# Tuning an antibody against a Kangiella Fis family protein

The target is a putative Fis family transcriptional regulator from Kangiella.

Target sequence: MTKTDKKTEKLIVKTLTDACHVLTDSVEGFEWLTHFVDYDAFPQSLEIVCIFDTEDSLSKALQEHQDSFIGSVISDKLQSINVPLKNHAKQINFDSEEACEKEHKGNWARRFLSQ

Starting antibody Fv: VH: EVQLLESGPGLVKPSQTLSLTCTVSGGDIDVIGLQWSWIRQHPGKGLEWIGYIFNIRRTIYNPSLKSRVAMSVDTSKNQFSLTLSSVTAADTAVYYCARDTRPSTYFDIWGQGTLVTVSS VL: DIQMTQSPSSLSASVGDRVTIACRASQSIGNALNWYQQKPGKAPKLLIYAASNLQSGVPSRFSGSGSGTDFTLTISSVRPEDFATYFCQQSYTRPITFGQGTKVDIK

Every structure and binding effect described here is a computed prediction rather than a measurement.

## The second heavy loop and third light loop

The first candidate makes the change I56T in the heavy chain (HC; the light chain is LC, each is numbered sequentially, and residues with neither label belong to the target). HC Ile56 only grazes His21. The candidate is predicted to bind far more weakly, so the starting design stays. HC Thr56 rests against Thr24 and hydrogen-bonds to the Glu31 backbone, while HC Asn55 loses its hydrogen bonds to those same partners and HC Arg57 loses its salt bridge to Asp25. Threonine seems to gain its contacts at its neighbors' expense.

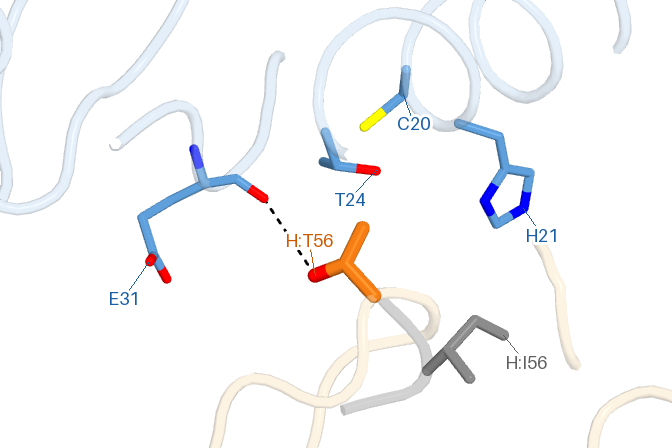
HC I56T is shown with the old side chain in gray, the new one in orange, and the target's Cys20, His21, Thr24 and Glu31 in blue. The close-ups each come from a single predicted structure, whose polar contacts are dashed; a bond that most other predictions lack is treated as absent in the text.

Next comes LC Y92D. LC Tyr92 lies against Arg110 and hydrogen-bonds to it, while its backbone bonds to Asn107. The calculation favors this change, making it the best design so far. LC Asp92 keeps the backbone bond, adds a side-chain bond to Asn107 and forms a salt bridge with Arg110. That charge pairing probably outweighs the loss of LC Thr93's hydrogen bond to the Lys105 backbone.

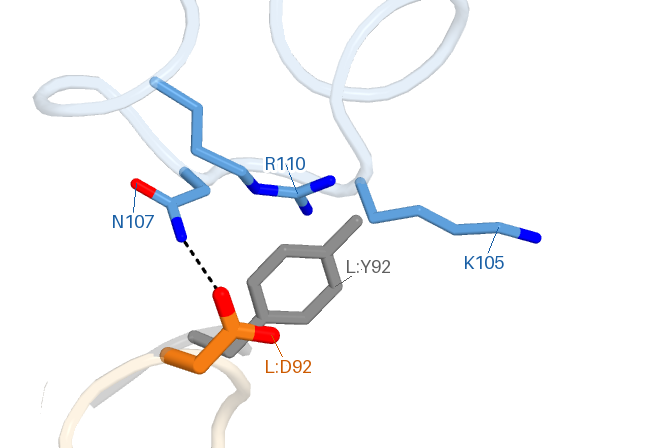
LC Y92D appears beside Lys105, Asn107 and Arg110.

HC R58L replaces an arginine that leans on Glu31, forms a salt bridge with it and hydrogen-bonds to the Phe30 backbone. This candidate is expected to be a weaker binder and is dropped. Leucine only brushes Glu31 and Glu97, and HC Ile32 loses contact with Leu33. A nonpolar side chain appears ill suited to this acidic patch.

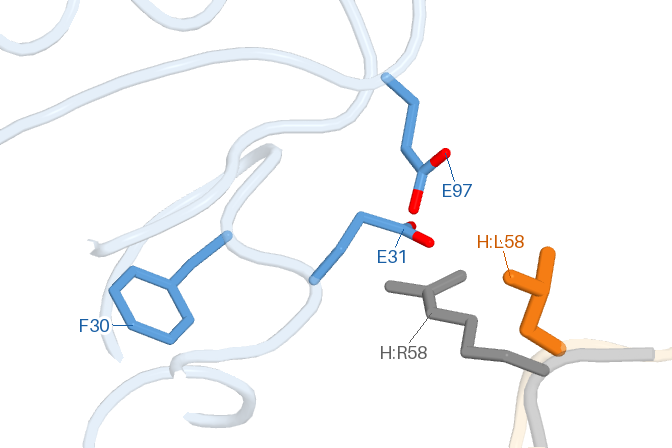
HC R58L is drawn with Phe30, Glu31 and Glu97.

## The loops facing His21, Trp32 and Arg110

HC D30Q and HC R102V arrive together. HC Asp30 hydrogen-bonds to His21, while HC Arg102 lies against Trp32 and pairs with Glu97. The calculation disfavors the combination, and neither change is kept. HC Gln30 touches His21 without the hydrogen bond. HC Val102 still meets Trp32 but cannot form a salt bridge, and Glu97 pairs with HC Arg58 instead. Either lost polar interaction could be responsible.

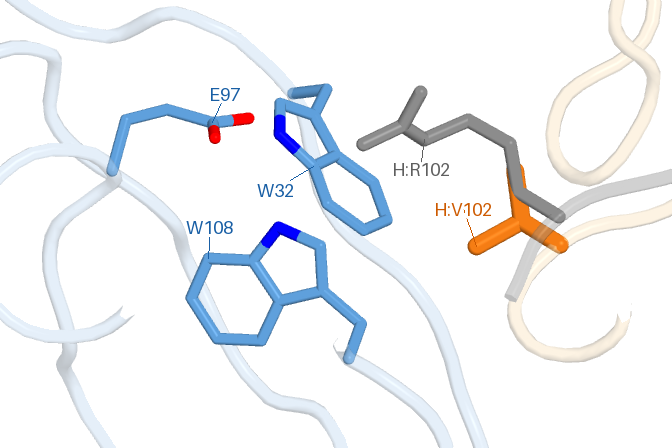
HC R102V is shown with Trp32, Glu97 and Trp108.

HC D30N, on its own, swaps the aspartate bonded to His21 for its neutral counterpart. Predicted binding is essentially unchanged, and the aspartate stays. HC Asn30 hydrogen-bonds to His21 and sits against it, suggesting that this contact needs no negative charge.

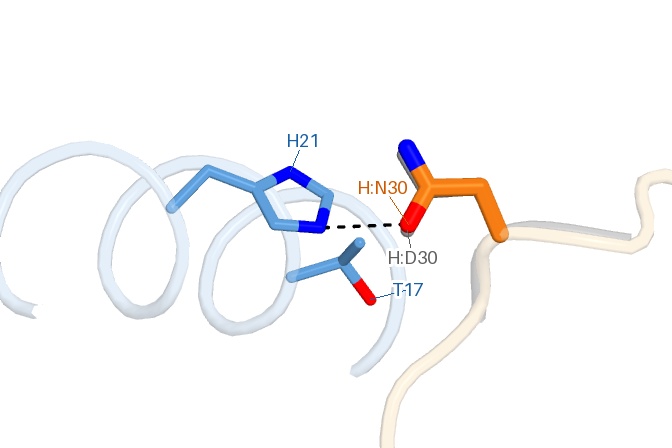
HC D30N appears beside Thr17 and His21.

The next candidate combines HC P103V with LC A32D. HC Pro103 nestles against Trp108, Ala109 and Phe112, whereas LC Ala32 has no lasting target contact. Predicted to bind more tightly, this becomes the best design so far. HC Val103 keeps Phe112 and makes a backbone hydrogen bond with Ala109, possibly because valine has the backbone NH that proline lacks. LC Asp32 hydrogen-bonds to Asn107 and forms a salt bridge with Arg110.

Nearby, LC Asp92 and LC Thr93 engage Lys105, and the LC Ile29 backbone bonds to Arg110, though some contacts fade, including that of HC Phe54 with Trp32. Better charge matching is a plausible contributor, but neither change is tested alone.

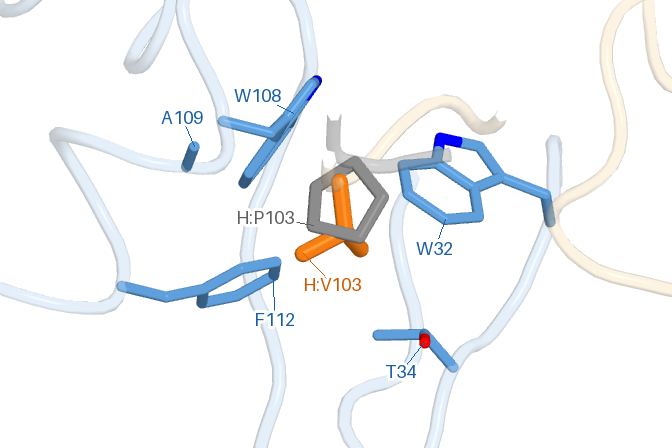
HC P103V is drawn among Trp32, Thr34, Trp108, Ala109 and Phe112.

## The strand at Glu31 and the helix at Thr17

HC R58K puts lysine in place of the arginine that touches Glu31 and pairs with its charge. The calculation has no real preference, so arginine remains. Lysine reproduces both interactions. Set beside the leucine result, this suggests that positive charge is what matters here.

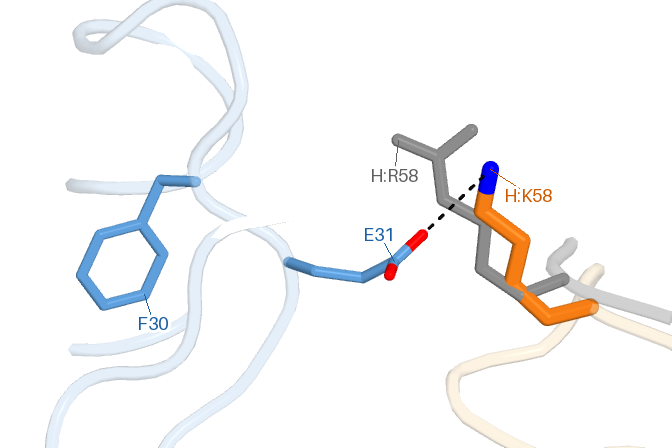
HC R58K is shown with Phe30 and Glu31.

HC I32A is paired with HC F54M. HC Ile32 contacts Leu16, Thr17, Cys20 and Leu33, and its backbone bonds to Thr17; HC Phe54 only skims Glu31, Trp32 and Glu97. Weaker binding is predicted, and both changes are discarded. HC Ala32 retains just Cys20 and the backbone bond, while HC Met54 finds no stable partner. Reduced packing may contribute, though the methionine could also be to blame.

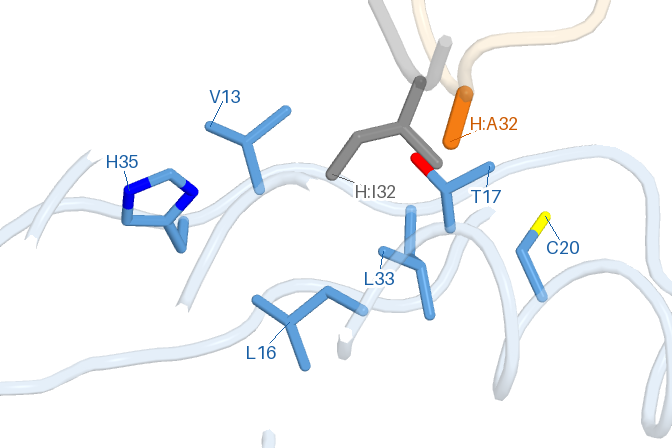
HC I32A appears with residues including Leu16, Thr17, Cys20 and Leu33.

Another candidate joins HC F54R to LC I29D. The phenylalanine lightly touches Glu31, Trp32 and Glu97, and the LC Ile29 backbone bonds to Arg110. This pair is disfavored by the calculation and set aside. HC Arg54 forms a salt bridge with Glu97 as HC Arg102 loses its own, and LC Asp29 scarcely reaches Arg110. The new charges seem to displace existing interactions rather than add to them.

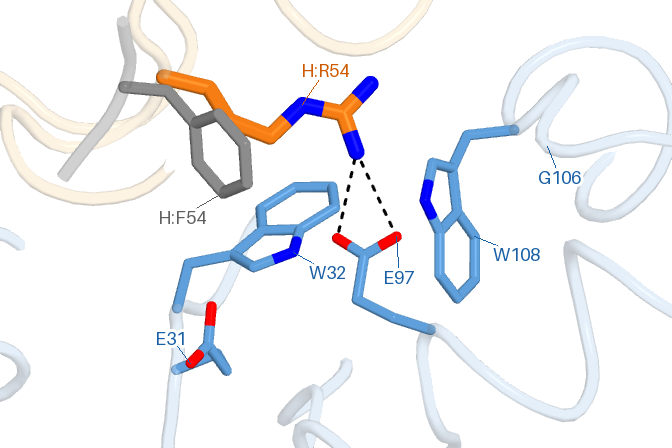
HC F54R is drawn with Glu31, Trp32, Glu97, Gly106 and Trp108.

HC G33D adds a side chain where glycine just brushes Leu33. The result is expected to bind more weakly, so glycine stays. HC Asp33 touches and hydrogen-bonds to Thr34, while HC Val103 loses its backbone bond to Ala109. Fitting a charged group here may cost more than the new bond repays.

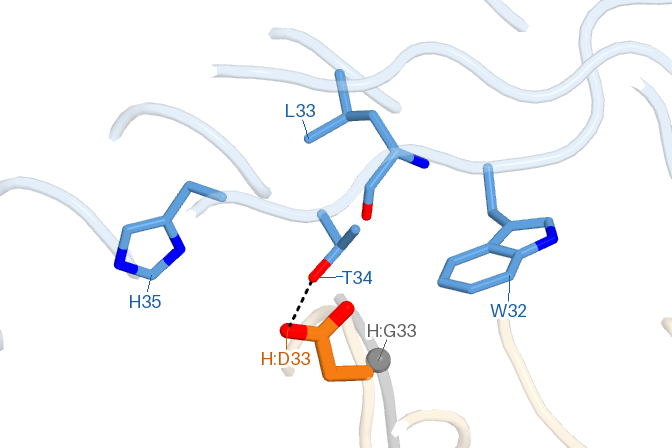
HC G33D is shown beside Trp32, Leu33, Thr34 and His35.

HC I32P replaces the isoleucine that contacts Leu16, Thr17, Cys20 and Leu33. Tighter binding is predicted, and this is now the best design so far. HC Pro32 rests on Thr17 and Cys20 without the backbone bond to Thr17. HC Val31 gains contact with Val13 and HC Asn55 with Glu31, while HC Val103 and LC Asp92 lose their backbone bonds to the target. Proline's rigid ring may hold the loop in a helpful shape, but the contacts alone do not explain the gain.

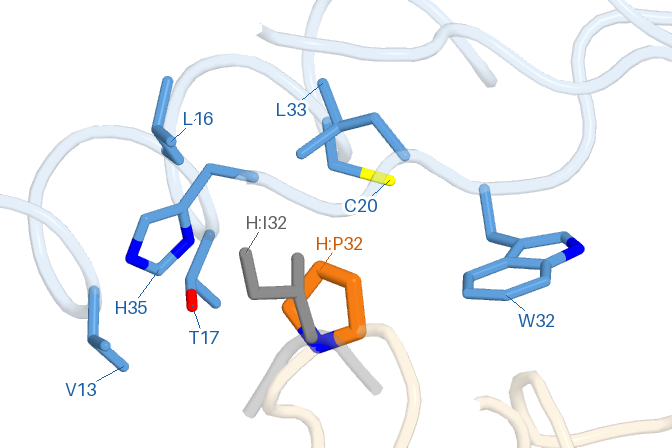
HC I32P appears with residues including Val13, Leu16, Thr17, Cys20 and Leu33.

## The surface around Trp32 and Phe112

HC V103L comes with LC S91T. HC Val103 now sits against Trp32, Thr34 and Phe112, and LC Ser91 grazes Asn107. The candidate is expected to be a weaker binder and is not kept. HC Leu103 holds Phe112 but trades Trp32 and Thr34 for Phe36. LC Thr91 still only grazes Asn107, and LC Ile29 loses its bond to Arg110. Leucine may be too long for valine's niche, although its effect is not isolated.

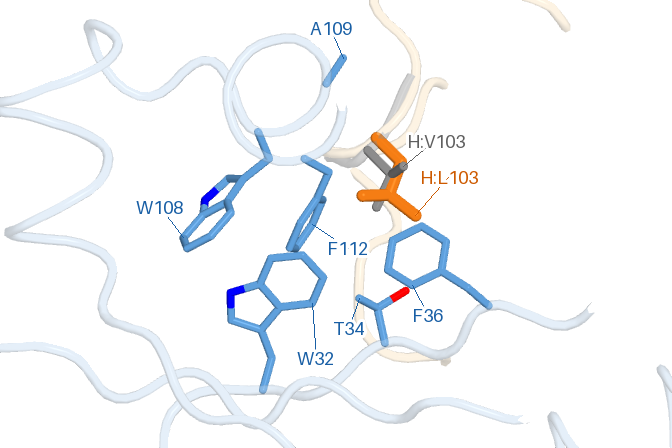
HC V103L is drawn with residues including Trp32, Thr34, Phe36 and Phe112.

HC N55S and HC R58F both alter partners of Glu31: the asparagine touches it and bonds to its backbone, and the arginine supplies a salt bridge. The calculation disfavors this candidate, leaving the best design so far in place. HC Ser55 hardly reaches Glu31 or Trp32, and HC Phe58 lies against Glu31 with no charge to offer. This fits a preference for a positive residue at HC 58, though the serine may share the cost.

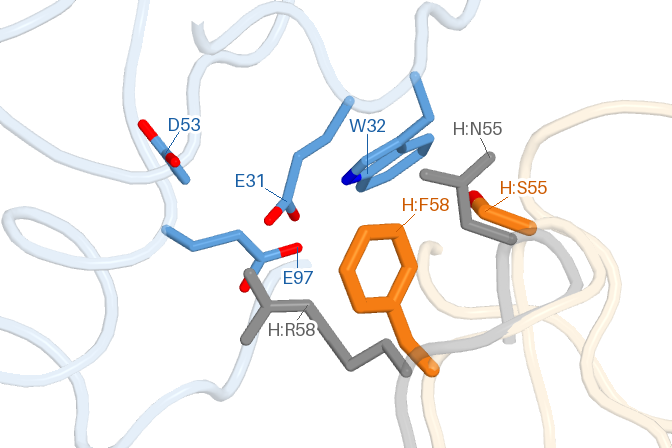
HC R58F and HC N55S are shown with Glu31, Trp32, Asp53 and Glu97.

## The first heavy loop along the helix

HC I29V is combined with HC D30S. HC Ile29 has no persistent target contact, while HC Asp30 touches and hydrogen-bonds to His21. The pair is predicted to bind more tightly, and both changes are carried forward. HC Val29 also lacks a target partner, HC Ser30 merely brushes Thr17, and HC Asn55 loses its hold on Glu31. These contacts do not account for the improvement.

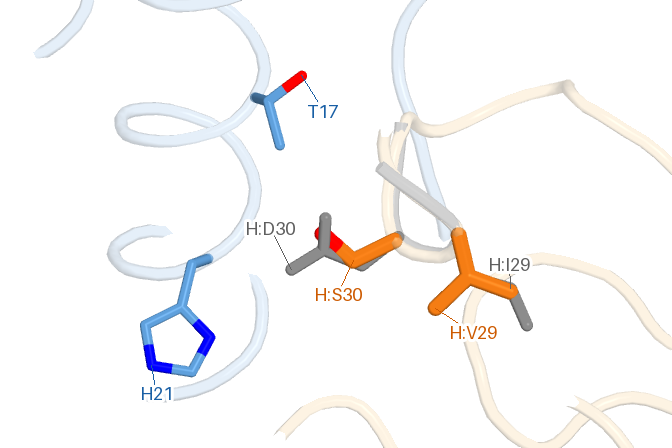
HC D30S and HC I29V appear with Thr17 and His21.

HC V31I is tried alongside HC D100S. HC Val31 rests on Val13, and HC Asp100 makes no stable contact with the target. Far weaker binding is predicted, so neither change is kept. HC Ile31 only skims Val13 and Thr17, and HC Ser100 has no target partner, although HC Val103 and LC Asp92 regain their backbone bonds. The contacts leave so large a drop unexplained; perhaps the aspartate supports its loop from within.

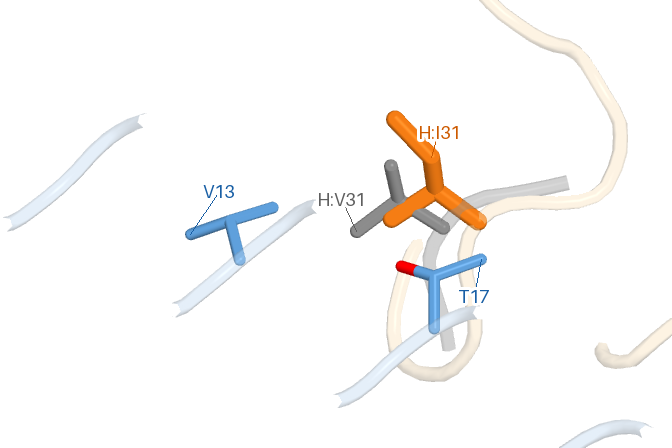
HC V31I is drawn beside Val13 and Thr17.

## What this target wants from a binder

The best design overall carries HC I29V, D30S, I32P and P103V with LC A32D and Y92D. It is predicted to bind far more tightly than the starting antibody, and its interface is modelled with confidence.

Final sequence: VH: EVQLLESGPGLVKPSQTLSLTCTVSGGDVSVPGLQWSWIRQHPGKGLEWIGYIFNIRRTIYNPSLKSRVAMSVDTSKNQFSLTLSSVTAADTAVYYCARDTRVSTYFDIWGQGTLVTVSS VL: DIQMTQSPSSLSASVGDRVTIACRASQSIGNDLNWYQQKPGKAPKLLIYAASNLQSGVPSRFSGSGSGTDFTLTISSVRPEDFATYFCQQSDTRPITFGQGTKVDIK

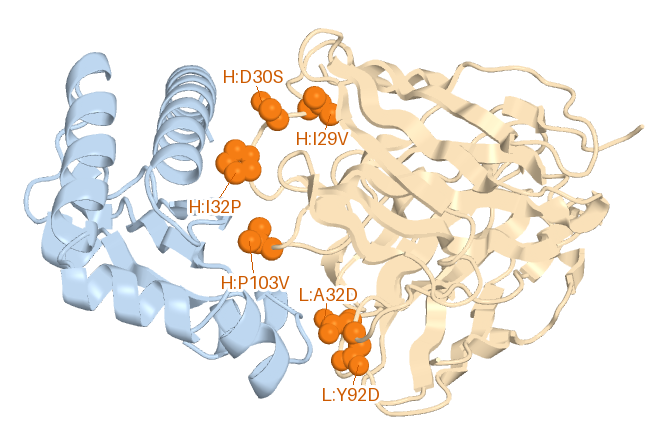
The final complex shows the target in pale blue and the antibody in pale orange, with side chains that differ from the start as orange spheres.

The predictions favor matching the target's charges patch by patch. Aspartates at LC 32 and LC 92 suit the surface formed by Lys105, Asn107 and Arg110, supported by hydrogen bonds from LC Thr93 and the LC Ile29 backbone. The target's glutamates take positive partners: arginine or lysine at HC 58 for Glu31, HC Arg102 for Glu97, and LC Arg94, which is never varied, for Glu101.

Elsewhere, the favored designs use compact nonpolar side chains: HC Val31 and HC Pro32 against Val13, Thr17 and Cys20, and HC Val103 against Trp32, Thr34 and Phe112. HC Asn55 and HC Arg102 also cover Trp32, while HC 30 accepts a small, neutral polar residue.

The calculations argue against removing the charge at HC 58, or placing threonine at HC 56 or aspartate at HC 33, where new hydrogen bonds come with losses elsewhere. Less certainly, because the changes come in pairs, they discourage enlarging HC Val31 or HC Val103, replacing HC Asp100, and adding a rival for Glu97.